User: Which surface of the target does this nanobody cover? The target is the bacterial UPF0235 protein CL676_08670.

Target sequence: MKKVKVQVKPNSKHESVELGPSGEYLVRVNAPPVEGKANERVQALLAKHFGVAKSRVRLKTGGKSKLKIFEIDLE

Starting nanobody: EVQLVESGGGLVQAGGSLGLSCSASGLTFDLTRLGWYRQAPGKQREFVARISRGGITNYADTVKGRFTISRDNAKNTVYLQMNSLKPEDTAVYYCSSDTLDDSDYWGQGTLVTVSS

This is the structural model for those sequences.
């Protein structure tokens, strides 16, 4: 399991995944900052970025905060 | 800290082949996965291929059957053999690595241009 730190920017017109200089991913989503909705978009974007099925990406901590930890099964 | 340097990029006609390599240097003892991503102009960087320390490979669907990833653990080098190239394979190709503490490292990229 790979753990990635993610800073979420909700309400973005353009969705993206970028690795920042501190090793955190900045993920922009076109979704409101309502728990569940933004996290689902982050899950999808990380899955696409890392080339894995969406089910291999899971939120580990930080459900309500903008700084989150996701686990990714890169098998 | 790990440094990654890609080589082998260039201009090739559609249907052709090109081999990329990437050398890892620095504190390479903790390297786990090595891989390749690519970024076409105006698009997001996307996964291409990954290989574990034990040789388990994964490929993006768009390259399966055409690209082959391999690694030489003694040289800390990862290779990408690209065959049957298409214009849509045109991109900057980035070498990537993971470590045991989940740190990510990237090379500066090598440009591959596939002309029709």
């Amino acid at each position: 399991m790979k753990k990635v730190k993610v800073q979420v920017k909700p309400n973005s017109k353009h969705e993206s995944v970028e690795l920042g200089p501190s090793g955190e991913y900045l993920v922009r989503v076109n979704a409101p900052p309502v728990e569940g909705k933004a996290n689902e978009r982050v899950q999808a974007l990380l899955a696409k970025h890392f080339g894995v099925a969406k089910s291999r990406v899971r939120l580990k901590t930080g459900g309500k905060s903008k700084l989150k930890i996701f686990e990714i099964d890169l098998e | 800290e790990v440094q990654l340097v890609e080589s082998g990029g260039g201009l090739v006609q559609a249907g052709g082949s090109l081999g990329l390599s990437c050398s890892a240097s620095g504190l390479t003892f903790d390297l786990t996965r090595l891989g390749w991503y690519r970024q076409a102009p105006g698009k997001q960087r996307e996964f291409v291929a990954r290989i574990s320390r034990g040789g388990i490979t994964n490929y993006a669907d768009t390259v399966k059957g055409r690209f082959t990833i391999s690694r030489d653990n003694a040289k800390n080098t990862v290779y990408l053999q690209m065959n049957s190239l298409k214009p849509e394979d045109t991109a900057v190709y980035y070498c990537s690595s993971d470590t045991l503490d989940d740190s990510d490292y990237w090379g500066q990229g090598t440009l591959v241009t596939v002309s029709s």

Advisor: It covers a patch where the target's two ends come together: K2 and K3 on the first strand, and L74 near the other end. The patch continues over S16, L19 and Y25 on strands, H49 and F50 on a helix, and the loop residue G51. Numbering is sequential along each chain, with no antibody scheme. Every structure and binding effect here is computed, and none is measured.

User: The first step changes the binder from T to V at position 28, I to R at 56, D to S at 98 and T to G at 99. T28 and T99 have no lasting target contact, I56 grazes the target's E75, and D98 forms a salt bridge with its K2. Does this set weaken or strengthen binding?

Advisor: It strengthens predicted binding and becomes the reference, the best design so far. R56 in CDR2 forms a salt bridge with E75, S98 in CDR3 hydrogen-bonds to K2, and framework Y37 gains a hydrogen bond to the target's H49 backbone. V28 and G99 make no lasting contact. The new charge pair may help, but no single replacement can take the credit.

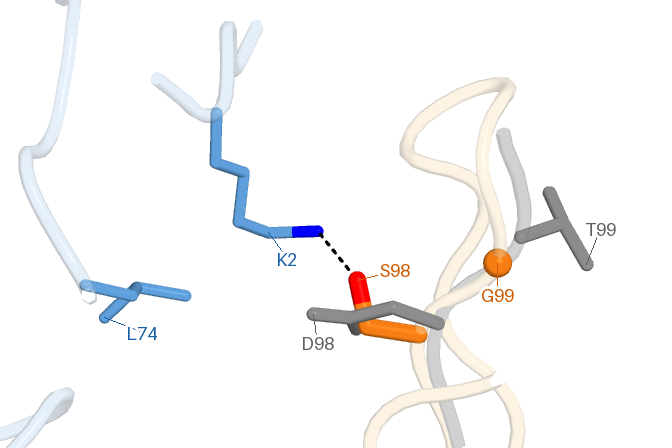
D to S at position 98 and T to G at 99 near the target's K2 and L74, with old side chains gray, new ones orange and target residues blue. These views use one predicted model apiece and draw its polar contacts as dashes; the text follows the consensus of the predictions, so the two can differ.

User: The binder's N58, in CDR2, only brushes the target's L74 and E75. How does binding shift, if at all, with N to K at position 58?

Advisor: Predicted binding shifts sharply downward, and the variant finds no reliable placement. Such light contacts explain little, though another positive charge may be unwelcome alongside the binder's R33, R50 and R56.

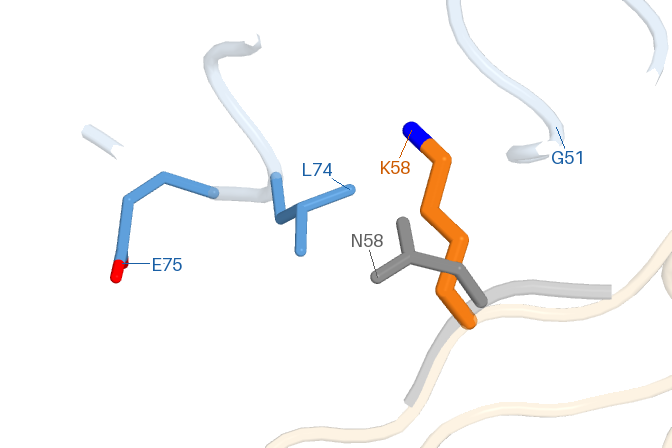
N to K at position 58, with the target's G51, L74 and E75.

User: The binder's S98 hydrogen-bonds to the target's K2. Would a variant with S to I at position 98 outcompete the reference?

Advisor: No, it is predicted to lose by a wide margin, and its docking is uncertain. Isoleucine adds branched bulk and lacks a hydroxyl to meet the lysine; either could matter.

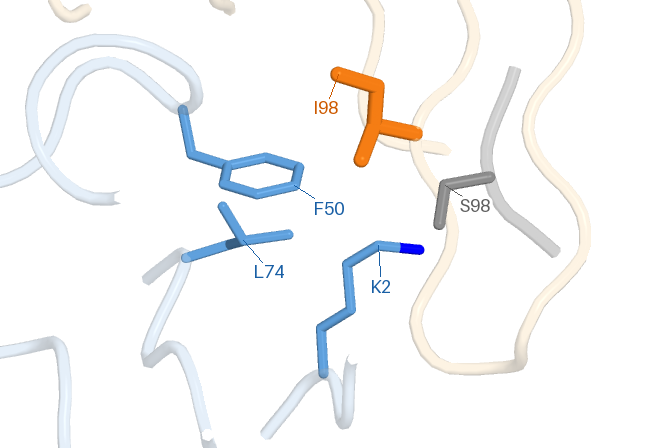
S to I at position 98, with the target's K2, F50 and L74.

User: Should S to G at position 98, at that same contact with K2, be considered a gain-of-binding replacement?

Advisor: No, it loses much of its predicted binding and has no dependable pose. Since glycine adds no bulk, the missing hydroxyl is a likely shared cause, though a looser loop could also contribute.

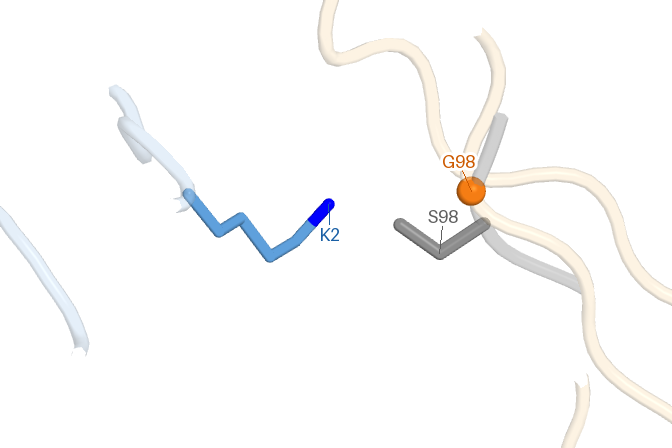
S to G at position 98, with the target's K2.

User: In CDR1, the binder's R33 rests against the target's L74. Does R to H at position 33 leave less affinity than the reference has?

Advisor: No, predicted affinity is about the same, so the reference stands. H33 lies against L74 and E75 and hydrogen-bonds to the L74 backbone, while the binder's R53 gains a salt bridge with E75. However, its R50 gives up a hydrogen bond to the target's F50 backbone, and its W106 leaves L19. The gains and losses seem to cancel.

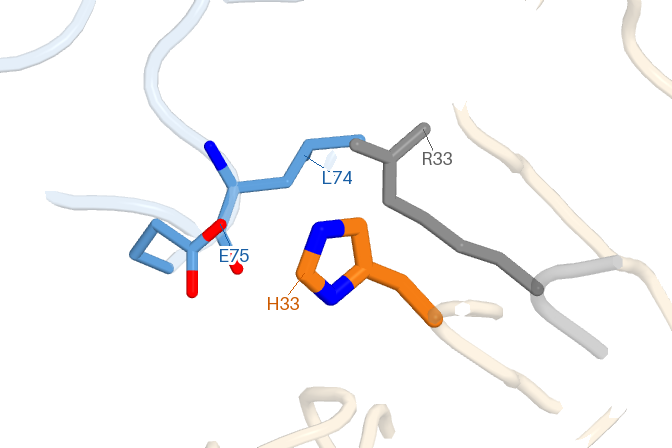
R to H at position 33, with the target's L74 and E75.

User: Does R to K at position 33, again beside the target's L74, weaken or strengthen binding?

Advisor: It greatly weakens predicted binding, leaving no trustworthy pose. Positive charge alone is evidently not enough. Arginine and histidine both have a flat group that can lie on leucine, which lysine lacks, and that may be the difference.

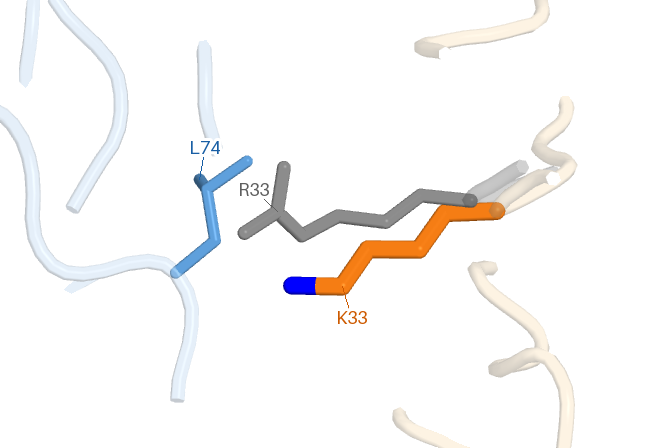
R to K at position 33, with the target's L74.

User: Back at the serine that hydrogen-bonds to the target's K2, how does binding shift with S to Y at position 98?

Advisor: It shifts far downward in the prediction. Y98 presses against the target's K2, F50 and L74 but makes no hydrogen bond to K2, and the binder's D102 loses its packing on K2 and its bond to the K3 backbone. New contacts elsewhere, including a salt bridge from the binder's R33 to E75, do not compensate. The large ring probably disturbs how CDR3 meets the first strand.

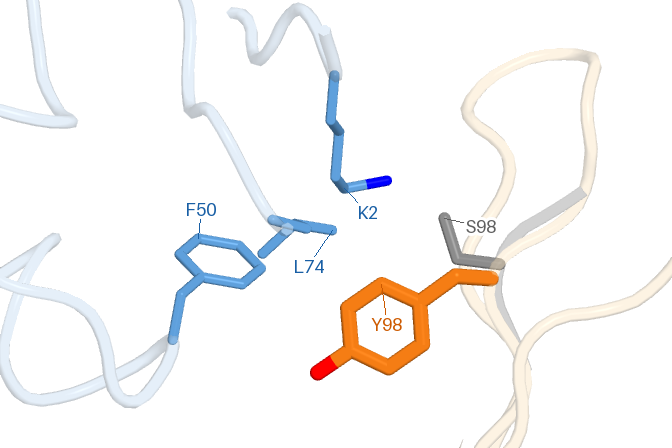
S to Y at position 98, with the target's K2, F50 and L74.

User: The binder's R50, in CDR2, hydrogen-bonds to the target's F50 backbone and leans on L74. Would R to M at position 50 outcompete the reference?

Advisor: Plausibly not; the predictions look evenly matched, and arginine stays. M50 settles against the target's G51, and the binder's R33 takes over the bond to F50, though its S98 loses the bond to K2. A long, flexible side chain may suffice when a neighbor supplies the hydrogen bond.

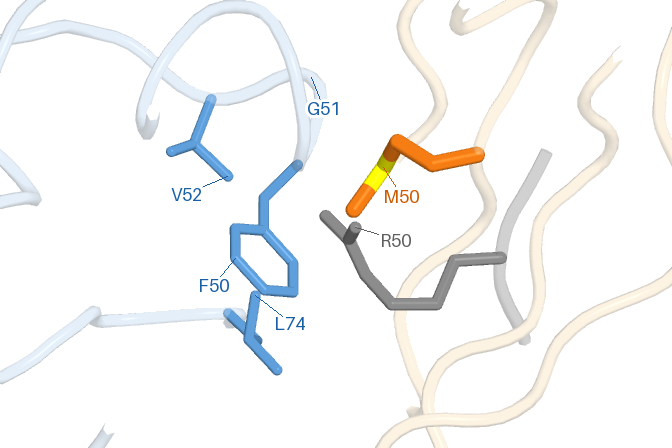
R to M at position 50, with the target's F50, G51, V52 and L74.

User: The binder's R56 forms a salt bridge with the target's E75. Should R to Y at position 56 count as a gain of binding?

Advisor: No, the predicted loss is large, and no clear binding mode emerges. Tyrosine cannot pair charges with glutamate, which suggests that this salt bridge matters.

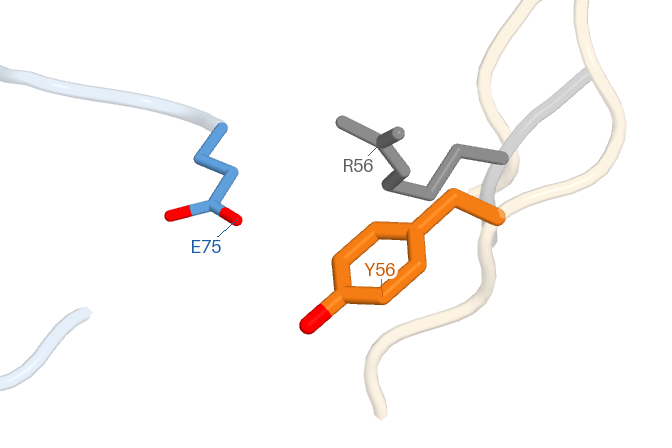
R to Y at position 56, with the target's E75.

User: This step combines V to T at position 28, R to L at 53, R to I at 56 and S to M at 98. V28 and R53 have no lasting contact, while R56 pairs with the target's E75 and S98 with its K2. Does the variant retain less affinity?

Advisor: Yes, far less is predicted, and its placement is unresolved. It removes polar partners from both ends of the target, a plausible cause, but the individual effects cannot be separated.

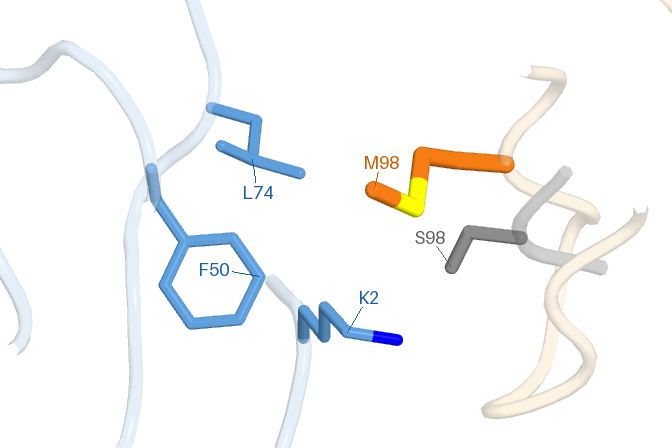
S to M at position 98, with the target's K2, F50 and L74.

User: Does R to V at position 50, replacing the arginine that touches the target's F50 and L74, weaken or strengthen binding?

Advisor: It weakens modelled binding severely, and the binder shifts on the target. V50 only skims the target's G51. Despite new hydrogen bonds to the target's backbone, the binder's F47 comes away from F50, D102 stops packing on K2, and W106 leaves L19. Valine is probably too short to fill the space that arginine or methionine occupies.

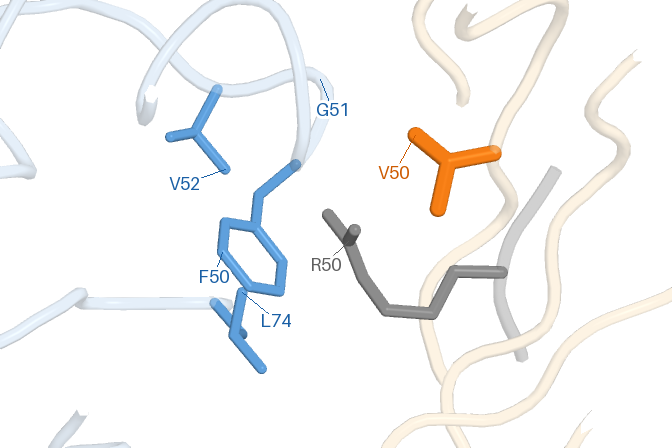
R to V at position 50, with the target's F50, G51, V52 and L74.

User: In CDR3, the binder's D102 lies against the target's K2, bonds to it through its own backbone, and hydrogen-bonds to the K3 backbone. How does binding shift with D to N at position 102?

Advisor: The computed shift is steeply downward. N102 keeps those hydrogen bonds and rests on K3 instead of K2, so the contacts hardly explain the drop. Negative charge near these lysines may matter even without a direct salt bridge.

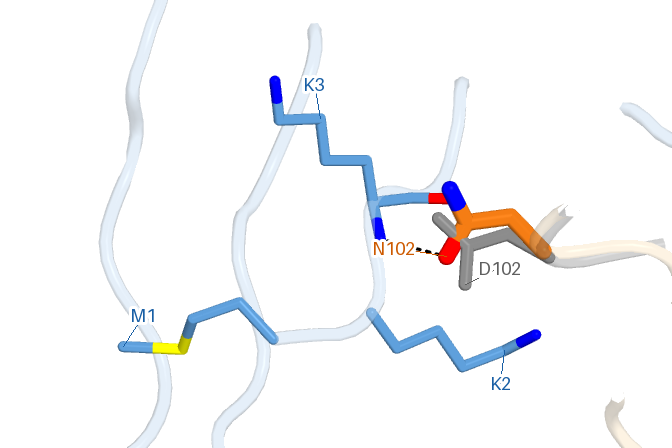
D to N at position 102, with the target's M1, K2 and K3.

User: Would R to Y at position 33, where arginine rests on the target's L74, outcompete the reference?

Advisor: Yes, it is predicted to, and it becomes the new reference. Y33 keeps the L74 contact and hydrogen-bonds to E75, while the binder's D102 now also lies against K3. A flat ring with a polar tip seems well suited to a leucine next to a glutamate.

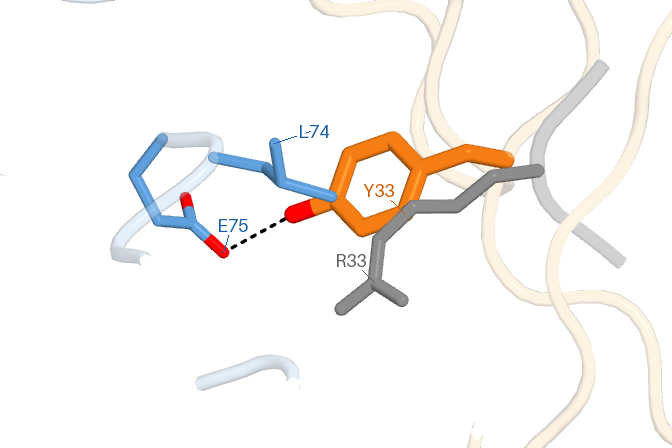
R to Y at position 33, with the target's L74 and E75.

User: With Y33 present, the binder's R56 lies along the target's E75 and still forms the salt bridge. Is R to Y at position 56 a gain of binding here?

Advisor: No, predicted binding again falls heavily, with no credible pose. The hydrogen bond from Y33 apparently cannot substitute for a charged partner to E75.

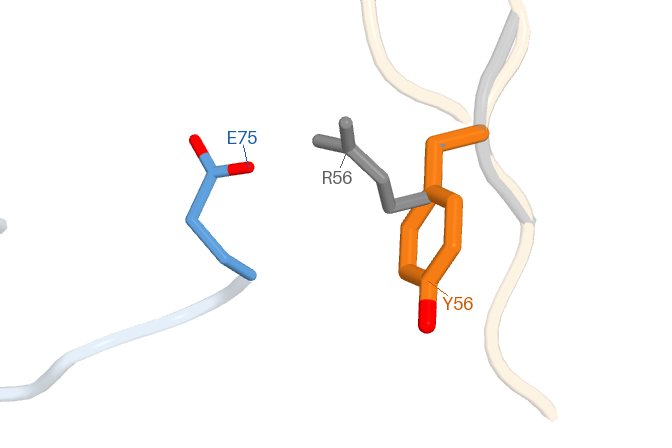
R to Y at position 56, overlaid on the earlier design's pose, with the target's E75.

User: Consider Y to F at position 33, R to N at 50, N to K at 58 and S to N at 98. On the target, Y33 touches L74 and E75, R50 touches F50 and L74, N58 grazes L74 and E75, and S98 bonds to K2. Does this variant retain less affinity?

Advisor: Yes, much less by prediction, and it cannot be placed reliably. Losing the tyrosine hydroxyl, shortening residue 50 or altering the partner of K2 could each contribute, but this step singles out none of its replacements.

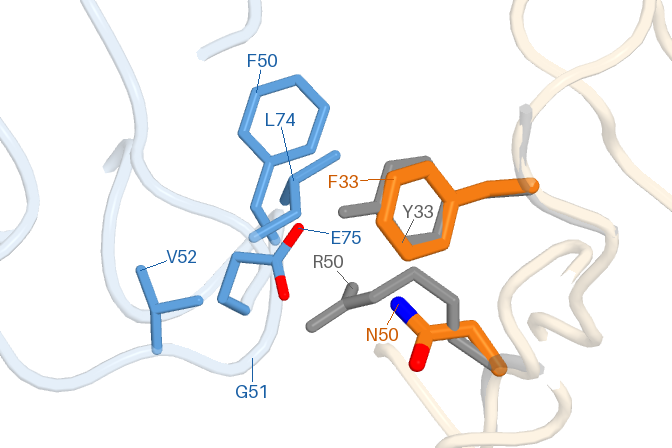
R to N at position 50 and Y to F at 33, overlaid on the earlier design's pose, with the target's F50, G51, V52, L74 and E75.

User: The binder's R50 still bonds to the target's F50 backbone and contacts L74. Does R to F at position 50 weaken or strengthen binding?

Advisor: It weakens predicted binding, though not drastically. The new ring keeps the L74 contact but cannot make the hydrogen bond, and added contacts from the binder's S52, R56 and N58 do not make up for it. Phenylalanine probably fills the space better than valine, yet lacks the flexibility of arginine or methionine.

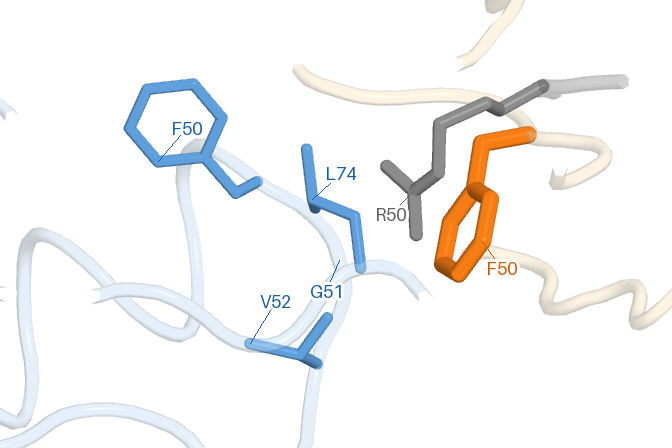
R to F at position 50, with the target's F50, G51, V52 and L74.

User: The binder's D104, in CDR3, forms a salt bridge with the target's K2, hydrogen-bonds to Y25 and touches L19. How does binding shift with D to M at position 104?

Advisor: It shifts strongly downward in the prediction, with no settled pose. Methionine might suit L19, but it likely cannot replace a carboxylate that serves both K2 and Y25.

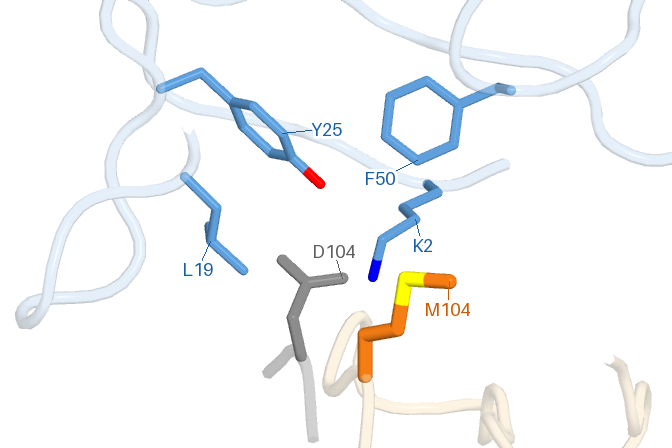
D to M at position 104, with the target's K2, L19, Y25 and F50.

User: In the Y33 reference, the binder's N58 makes only glancing contact with the target's L74 and E75. Would N to K at position 58 outcompete it?

Advisor: Yes, the prediction favors it, and it becomes the reference. K58 merely brushes the target's G51, and the binder's W106 gains contact with H49, so direct contacts explain little. The same replacement fares badly with R33 present; perhaps removing that positive charge makes room for another.

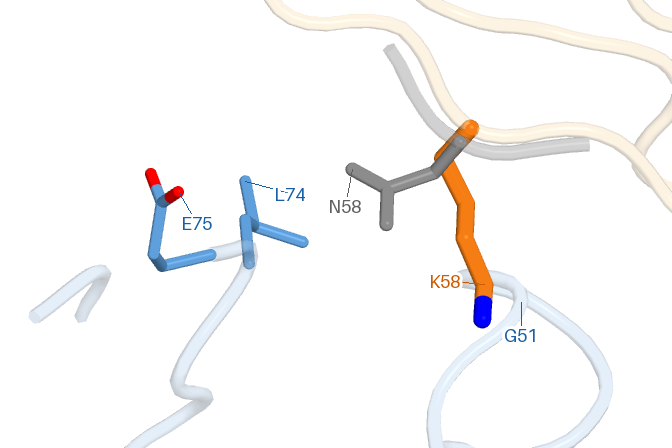
N to K at position 58, with the target's G51, L74 and E75.

User: Which design is best overall, and what does this target want from a binder?

Advisor: The best carries V28, Y33, R56, K58, S98 and G99. Its predicted binding is far better than the starting nanobody's, with moderate confidence in the interface.

Final nanobody: EVQLVESGGGLVQAGGSLGLSCSASGLVFDLTYLGWYRQAPGKQREFVARISRGGRTKYADTVKGRFTISRDNAKNTVYLQMNSLKPEDTAVYYCSSSGLDDSDYWGQGTLVTVSS

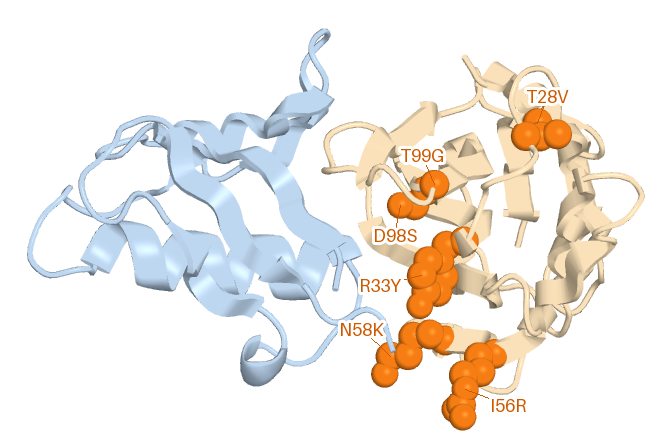
The whole final complex, with the target pale blue, the binder pale orange and side chains that differ from the start as orange spheres.

Around the target's K2, K3 and Y25, the predictions favor acidic side chains at binder positions 102 and 104 and a small hydroxyl at 98. At the other end, they favor arginine at 56 to pair with E75, and tyrosine at 33 against L74, although its hydrogen bond to E75 is absent from the final model. Position 50 suits a long, flexible side chain, with arginine bonding to the target's F50 and L74 backbones. The binder's framework aromatics Y37, F47 and W106 cover H49, F50, G51 and L19, but are untested by replacement.

The predictions argue against neutralizing 56, 102 or 104, placing glycine or bulky residues at 98, using valine or phenylalanine at 50, and putting lysine at 33. They favor lysine at 58 alongside Y33, but not alongside R33.